# Mutating a minibinder against a DUF3828 protein

The target was a DUF3828 domain-containing protein from Enterobacterales.

Target sequence: MRILPFGSRIFMTLLTGLLLCWPSLKVGAAQAAEMASPADIVVAFQTDYLRWNNQTVAAKADHTPADNIAMAEKTYREILKKYTLPDFVGEPVAYSSEPLHDPAKEKIVSVKTQGGAAVVTTKFPQQYYTPTYEYRLVYQQHRWYLTAVDLVDDDGKYPSL

Starting binder: QEEEEEEERRSRLRQKMFVAIKKLFLLVRQREERDDDDDDEDDEIEEMLEELRGGAGELPDGEEIREYIDFLKSEIDALKRRRR

Predicted starting complex, target first:
């Protein structure tokens, strides 16, 4: 009764069946972006923001302020196209030697999702002050889009997207 | 203690100044799109820019703040010249 290598045939059958029953594991890069959470979108935006800011600050060495600001405005619009709906009219942004967003330092402290809307709240600790930001998102066309970023202070909320 | 409270106040001011710069930049772009001769609105934008410039004082990124303000003043001046 030890003639059947039971483990070998079961192992081959289970391994073959698992491979055949796993057709959805080939998710492409576009499909992965459609599955990104509100928090993932916020971190991705902060990452692109920081890179944009630091590249623009470094470019000051080779450009007049007017040329550098025009370049910064144009390149920031490309970031907005990645993260916002096509009809979004964004505010032009100001670069700084002290960036306003940084995914390594800006901590997500809350994620609230209700239906097709989400609010991601962050805190960005600095030496003397910790600003709070609220990132607002909507779910459309199988992904999350930014609709607002607000600086939250004791006296109100200030749009900053 | 007193210095720490002053530094916190400056840091809060800094954050709000970037919000204000973004808003003024948007207002200047909207003025360019409308292409009308509302000199009172243009004068109000210039007054707000000058007030912000005064506030940029000893901030660590005050250079960028002043560069943006000077750029926006130049854009408003260019609008005024085209309307004459």
């Amino acid at each position: 009764m030890r003639i059947l290598p039971f483990g070998s045939r079961i192992f081959m059958t289970l391994l073959t069946g698992l491979l055949l029953c796993w057709p959805s594991l080939k998710v492409g890069a576009a499909q992965a972006a459609e599955m990104a959470s509100p928090a993932d979108i916020v971190v991705a935006f902060q990452t692109d923001y920081l890179r944009w800011n630091n590249q623009t600050v470094a470019a000051k060495a080779d450009h007049t302020p007017a040329d550098n600001i025009a370049m910064a405005e144009k390149t920031y619009r490309e970031i907005l196209k990645k993260y916002t709906l096509p009809d979004f009219v964004g505010e032009p942004v100001a670069y700084s030697s002290e960036p306003l967003h940084d995914p390594a330092k800006e901590k997500i402290v809350s994620v609230k999702t209700q239906g097709g809307a989400a609010v991601v709240t962050t805190k960005f600790p600095q030496q003397y002050y910790t600003p709070t930001y609220e990132y607002r998102l909507v779910y459309q066309q199988h992904r999350w889009y930014l609709t607002a970023v607000d600086l939250v202070d004791d006296d109100g909320k200030y749009p900053s997207l | 203690q007193e210095e720490e409270e002053e530094e916190e106040r400056r840091s809060r001011l800094r954050q709000k100044m970037f919000v204000a710069i973004k808003k003024l930049f948007l207002l200047v772009r909207q003025r360019e799109e409308r292409d009308d001769d509302d000199d009172d609105e243009d004068d109000e934008i210039e007054e707000m820019l000058e007030e912000l410039r005064g506030g940029a004082g000893e901030l660590p990124d005050g250079e960028e703040i002043r560069e943006y303000i000077d750029f926006l003043k130049s854009e408003i001046d260019a609008l005024k010249r085209r309307r004459r």

Every structure and every effect described here was predicted by computer, and none was measured.

## 1. R12Y, F18Y, E67S

When R12Y, F18Y and E67S were set against the starting design, predicted binding was far inferior. Binder R12 had paired with target D153, F18 had nestled against target A94, S96 and L100, and E67 had touched target P65. The variant could not be placed reliably, leaving the cause unclear. The start remained the working design.

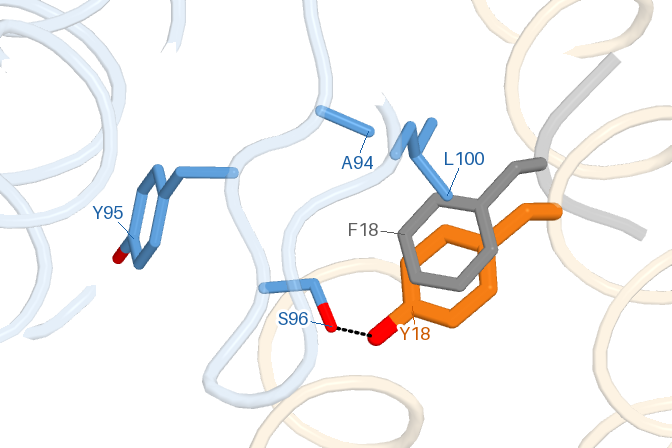
F18Y is shown near target A94, S96 and L100, with the old side chain gray, the new one orange and target residues blue. Each close-up shows one of several predicted models, with close polar atoms joined by dashes; only those that persist from model to model count as bonds in the text.

## 2. R12F, F18H, E67Q

For R12F, F18H and E67Q, the computed verdict was greatly worsened binding, again without a trustworthy placement. Both variants had made binder position 18 more polar, which may have suited target L100 poorly, although neither isolated that mutation.

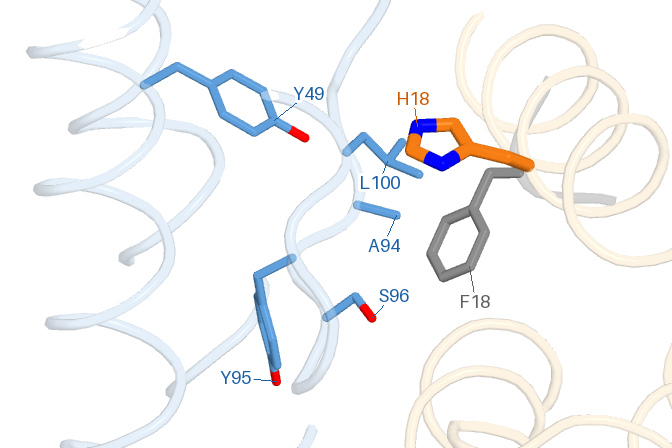
F18H is shown near target A94, S96 and L100, with the variant laid onto the earlier design's pose.

## 3. K16R, K23H, L26K

The set K16R, K23H and L26K outperformed the working design in prediction. Binder R16 kept lysine's salt bridges to target D153 and D155, adding contact with target L151 and a hydrogen bond to Y158. Binder positions 23 and 26 hardly engaged the target before or after. Arginine's broad, hydrogen-bonding tip plausibly helped, but the gain belonged to the trio, and all three were carried forward.

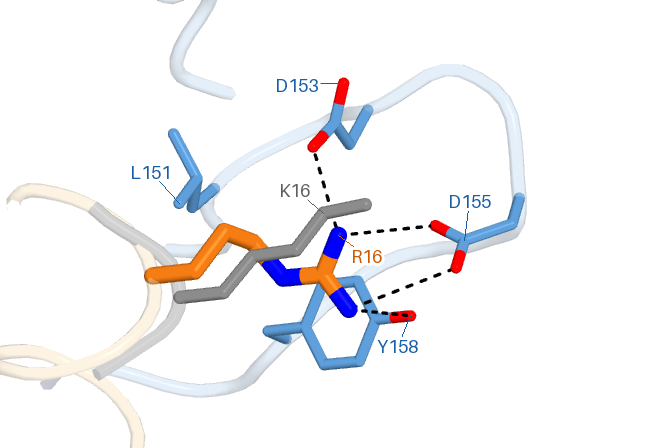
K16R is shown with target L151, D153, D155 and Y158.

## 4. E8V, R14S, K26Y

E8V, R14S and K26Y were worth a look, because they impaired predicted binding. Binder V8 still touched target Y128, and Y26 gained packing against target V89 and E91. Binder S14, however, lost arginine's hydrogen bond to target S96 and salt bridge to E98, which may have outweighed that gain.

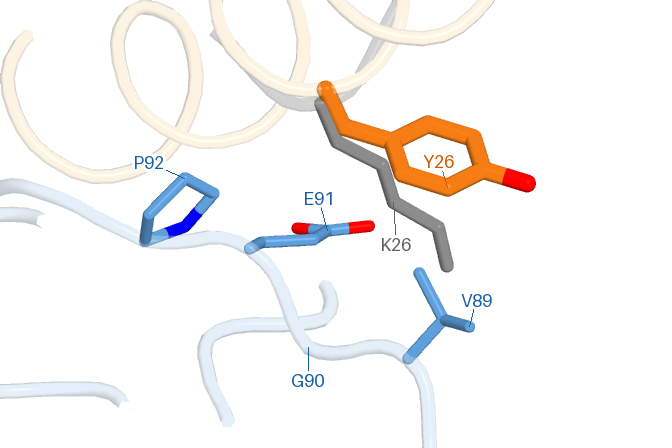
K26Y is shown beside target V89, G90, E91 and P92.

## 5. K22N, E67Y, Y68M

Placed in the working design, K22N, E67Y and Y68M shifted modelled binding unfavorably. Binder N22 traded a hydrogen bond to the target backbone at S160 for bonds at V93 and A94, while Y67 stayed on target P65. Binder M68 lost tyrosine's contact with target I69 and its bond to the Y95 backbone, a possible cost of removing the ring and hydroxyl.

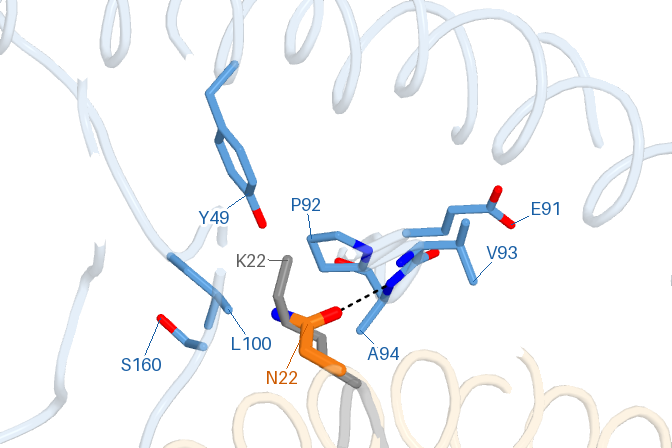
K22N is shown with target P92, V93, A94 and S160.

## 6. K22P, F25Y, F71H

Compared with the working design, the K22P, F25Y and F71H variant had far weaker predicted binding. Binder P22 lost the bond to target S160, and proline may also have strained the first helix. Binder Y25 kept target I69 but lost E73 and V93, while H71 held a more polar ring against target A66 and I69.

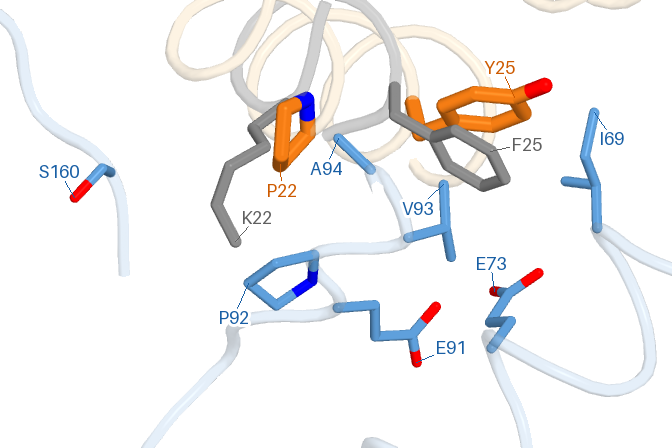
K22P and F25Y are shown with target I69, E73, P92, A94 and S160.

## 7. R12L, R16F, F18L

The verdict on R12L, R16F and F18L was much worse predicted binding. Binder positions 12 and 16 kept their packing but gave up their salt bridges to the target's D153 and D155 patch. Binder L18 reached only target L100, losing A94 and S96. Lost charge pairing and a smaller side chain at 18 could both have contributed.

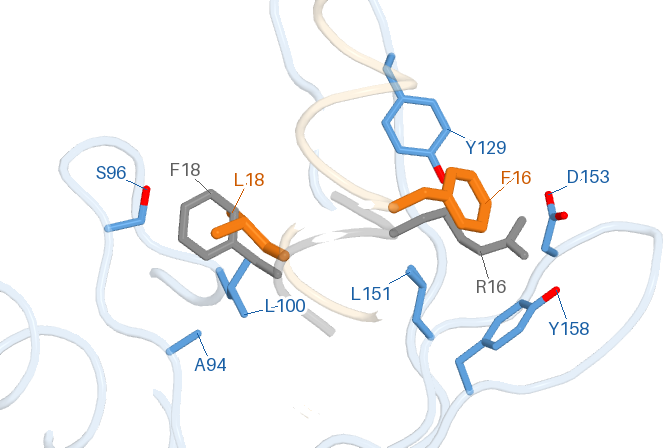
R16F and F18L are shown with target A94, L100, D153 and Y158.

## 8. R12E, V19E, F25L

Together, R12E, V19E and F25L roughly matched the working design in prediction and were not kept. Binder E12 stayed on target Y129 without the bridge to D153, suggesting that this bridge was dispensable. Binder E19 still lay against target L151 and Y158, and L25 moved to target P92.

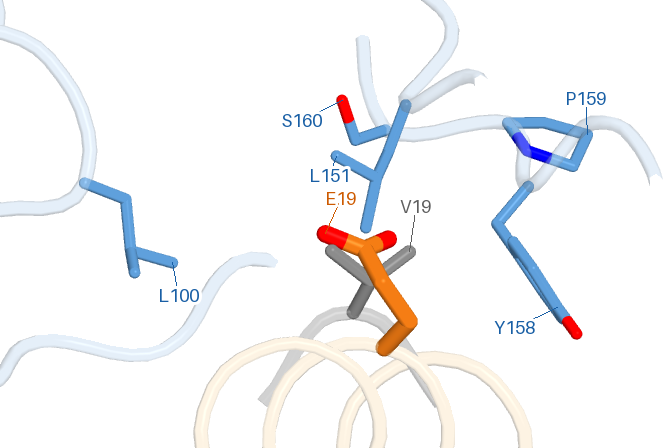
V19E is shown near target L151, Y158 and S160.

## 9. E8L, R16E, E64R

E8L, R16E and E64R deserved attention, because they severely impaired computed binding. No dependable arrangement of the complex emerged. Binder E8 had touched target Y128, R16 had paired with target D153 and D155, and E64 with target K60. The two charge reversals probably turned attraction into repulsion.

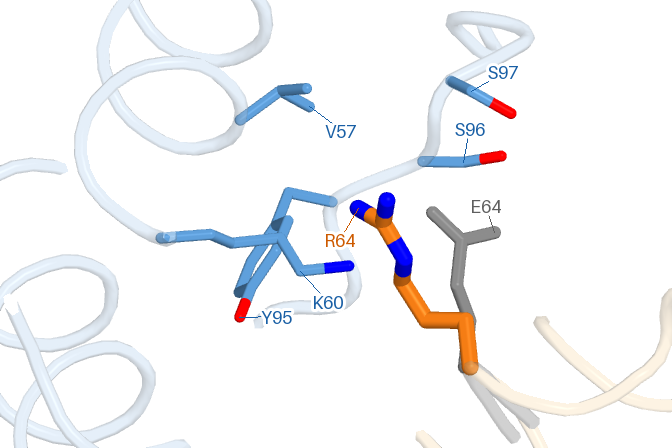
E64R is shown with target K60, S96 and S97.

## 10. K22S, E67D, F71Y

Introducing K22S, E67D and F71Y shifted predicted binding favorably, and all three joined the working design. Binder S22 hydrogen-bonded to the target backbone at A94 instead of S160. Binder D67 stayed on target P65, and Y71 on target A66 and I69, while binder K26 and E64 gained packing on target V89 and Y95, respectively. Serine may have let the surfaces settle closer, but its share could not be separated.

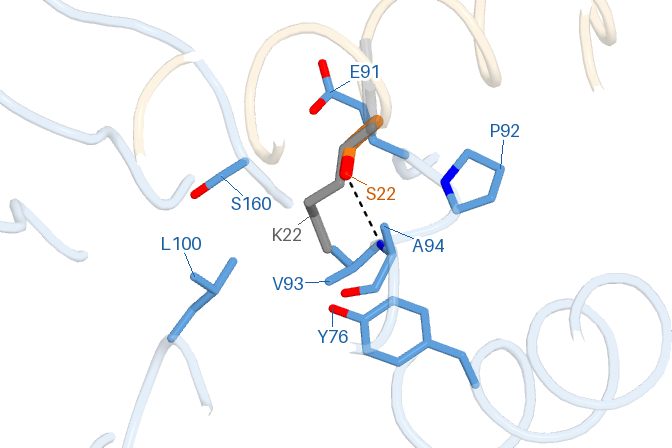
K22S is shown with target P92, V93, A94 and S160.

## 11. Q1E, E7Q, D37V

Set against the working design, the Q1E, E7Q and D37V variant was inferior in predicted binding. Binder positions 1 and 37 had no lasting target contact either way, and Q7 still touched target Y128. Elsewhere, binder R16 and H23 lost hydrogen bonds to target Y158 and E91. Contacts at the mutated sites did not explain the result.

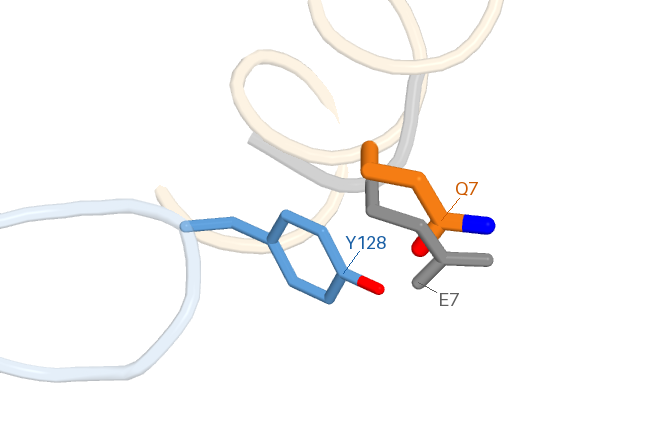
E7Q is shown beside target Y128.

## 12. F18L, F25A, R29Y

With F18L, F25A and R29Y, modelled binding worsened sharply. Binder L18 lost target A94, and A25 exchanged target I69, E73 and P92 for E91 alone. Binder Y29 found new packing but lost the salt bridge to target E73. Removing two phenylalanines probably left the interface poorly filled.

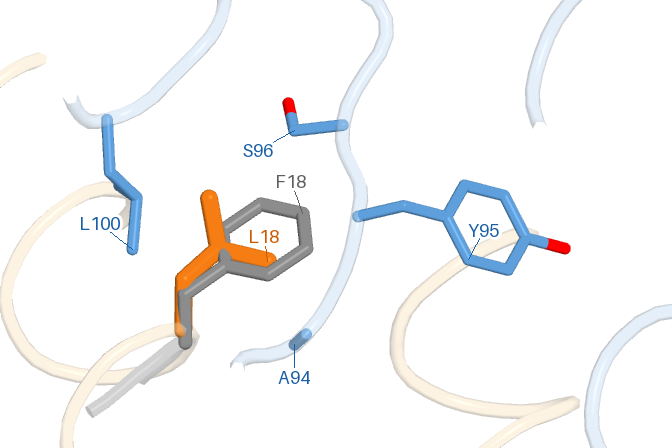
F18L is shown with target A94, Y95, S96 and L100.

## 13. Q15V, F18L, R29Y

The combination Q15V, F18L and R29Y underperformed the working design in prediction. Binder V15 lost glutamine's hydrogen bond to target Y133, L18 again missed target A94, and Y29 hydrogen-bonded to target E73. The drop was smaller than in variant 12, hinting that bulk at binder position 25 mattered, although position 15 also differed.

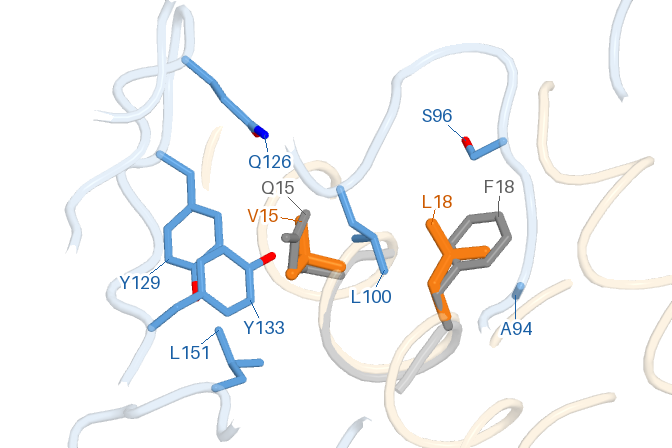
Q15V and F18L are shown with target A94, L100, Y129 and Y133.

## 14. S22N, F25H, K26Y

S22N, F25H and K26Y merited a look, because they hardly moved predicted binding. Binder N22 preserved the bond to target A94, H25 kept target E73 and P92 while adding a hydrogen bond to E73, and Y26 retained only target E91. Gains and losses may have balanced, and the working design stayed unchanged.

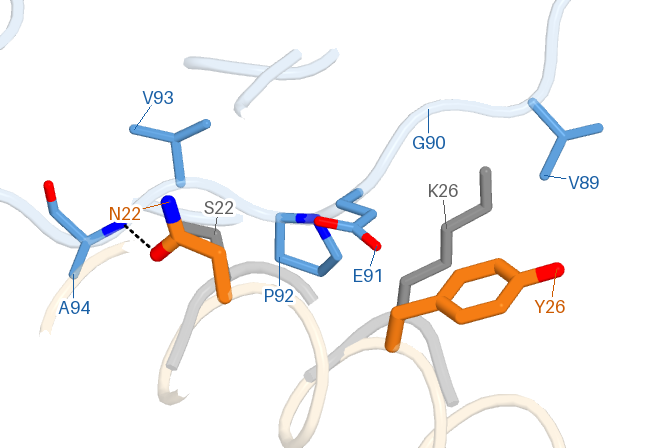
K26Y and S22N are shown with target V89, E91, P92 and A94.

## 15. R12M, R16P, K26R

In the working design, R12M, R16P and K26R shifted computed binding unfavorably. Binder R26 gained a salt bridge to target E91, but M12 lost its bridge to target D153, and P16 merely grazed target L151. Losing the binder's R16 network, perhaps with helix distortion from proline, was a likely cause.

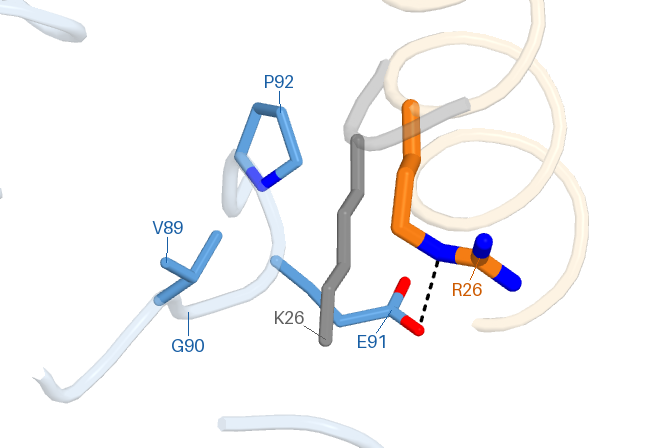
K26R is shown beside target V89, G90, E91 and P92.

## What the predictions favored

The best design was variant 10, carrying K16R, K22S, K23H, L26K, E67D and F71Y. Its predicted binding was far better than the start's, and its interface was modelled with confidence.

Final binder: QEEEEEEERRSRLRQRMFVAISHLFKLVRQREERDDDDDDEDDEIEEMLEELRGGAGELPDGEEIRDYIDYLKSEIDALKRRRR

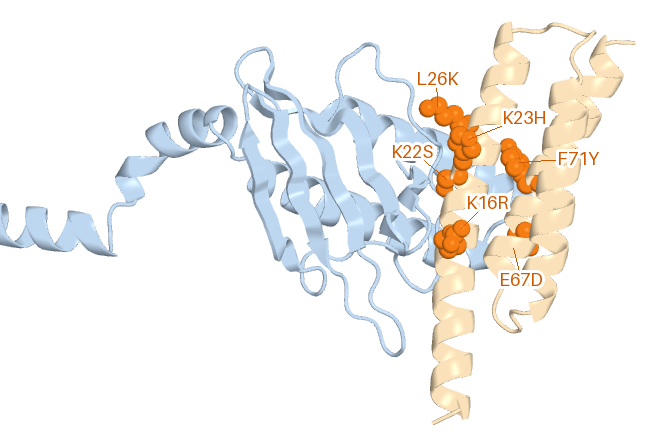
The final complex is shown with the target pale blue, the binder pale orange and side chains that differ from the start as orange spheres.

Because mutations always came in threes, the lessons for single positions were inferences. On the binder's first helix, the predictions favored arginine at 16, facing target D153, D155 and Y158, and phenylalanine at 18, against target A94, S96 and L100. Every variant replacing either fared worse. They also favored a small polar residue at 22 for the target's A94 backbone, and a sizeable side chain at 25. Binder R14, Q15 and R29 supplied polar links to target E98, Y133 and E73, respectively.

On the binder's third helix, the favored design had glutamate at 64 opposite target K60, tyrosine at 68 bonded to the target's Y95 backbone, and an aromatic ring at 71 over target A66 and I69.

Binder positions 12 and 19 appeared more forgiving. The changes to avoid, according to the predictions, were charge reversals at 16 and 64, prolines within the first helix, smaller or more polar residues at 18, and alanine at 25.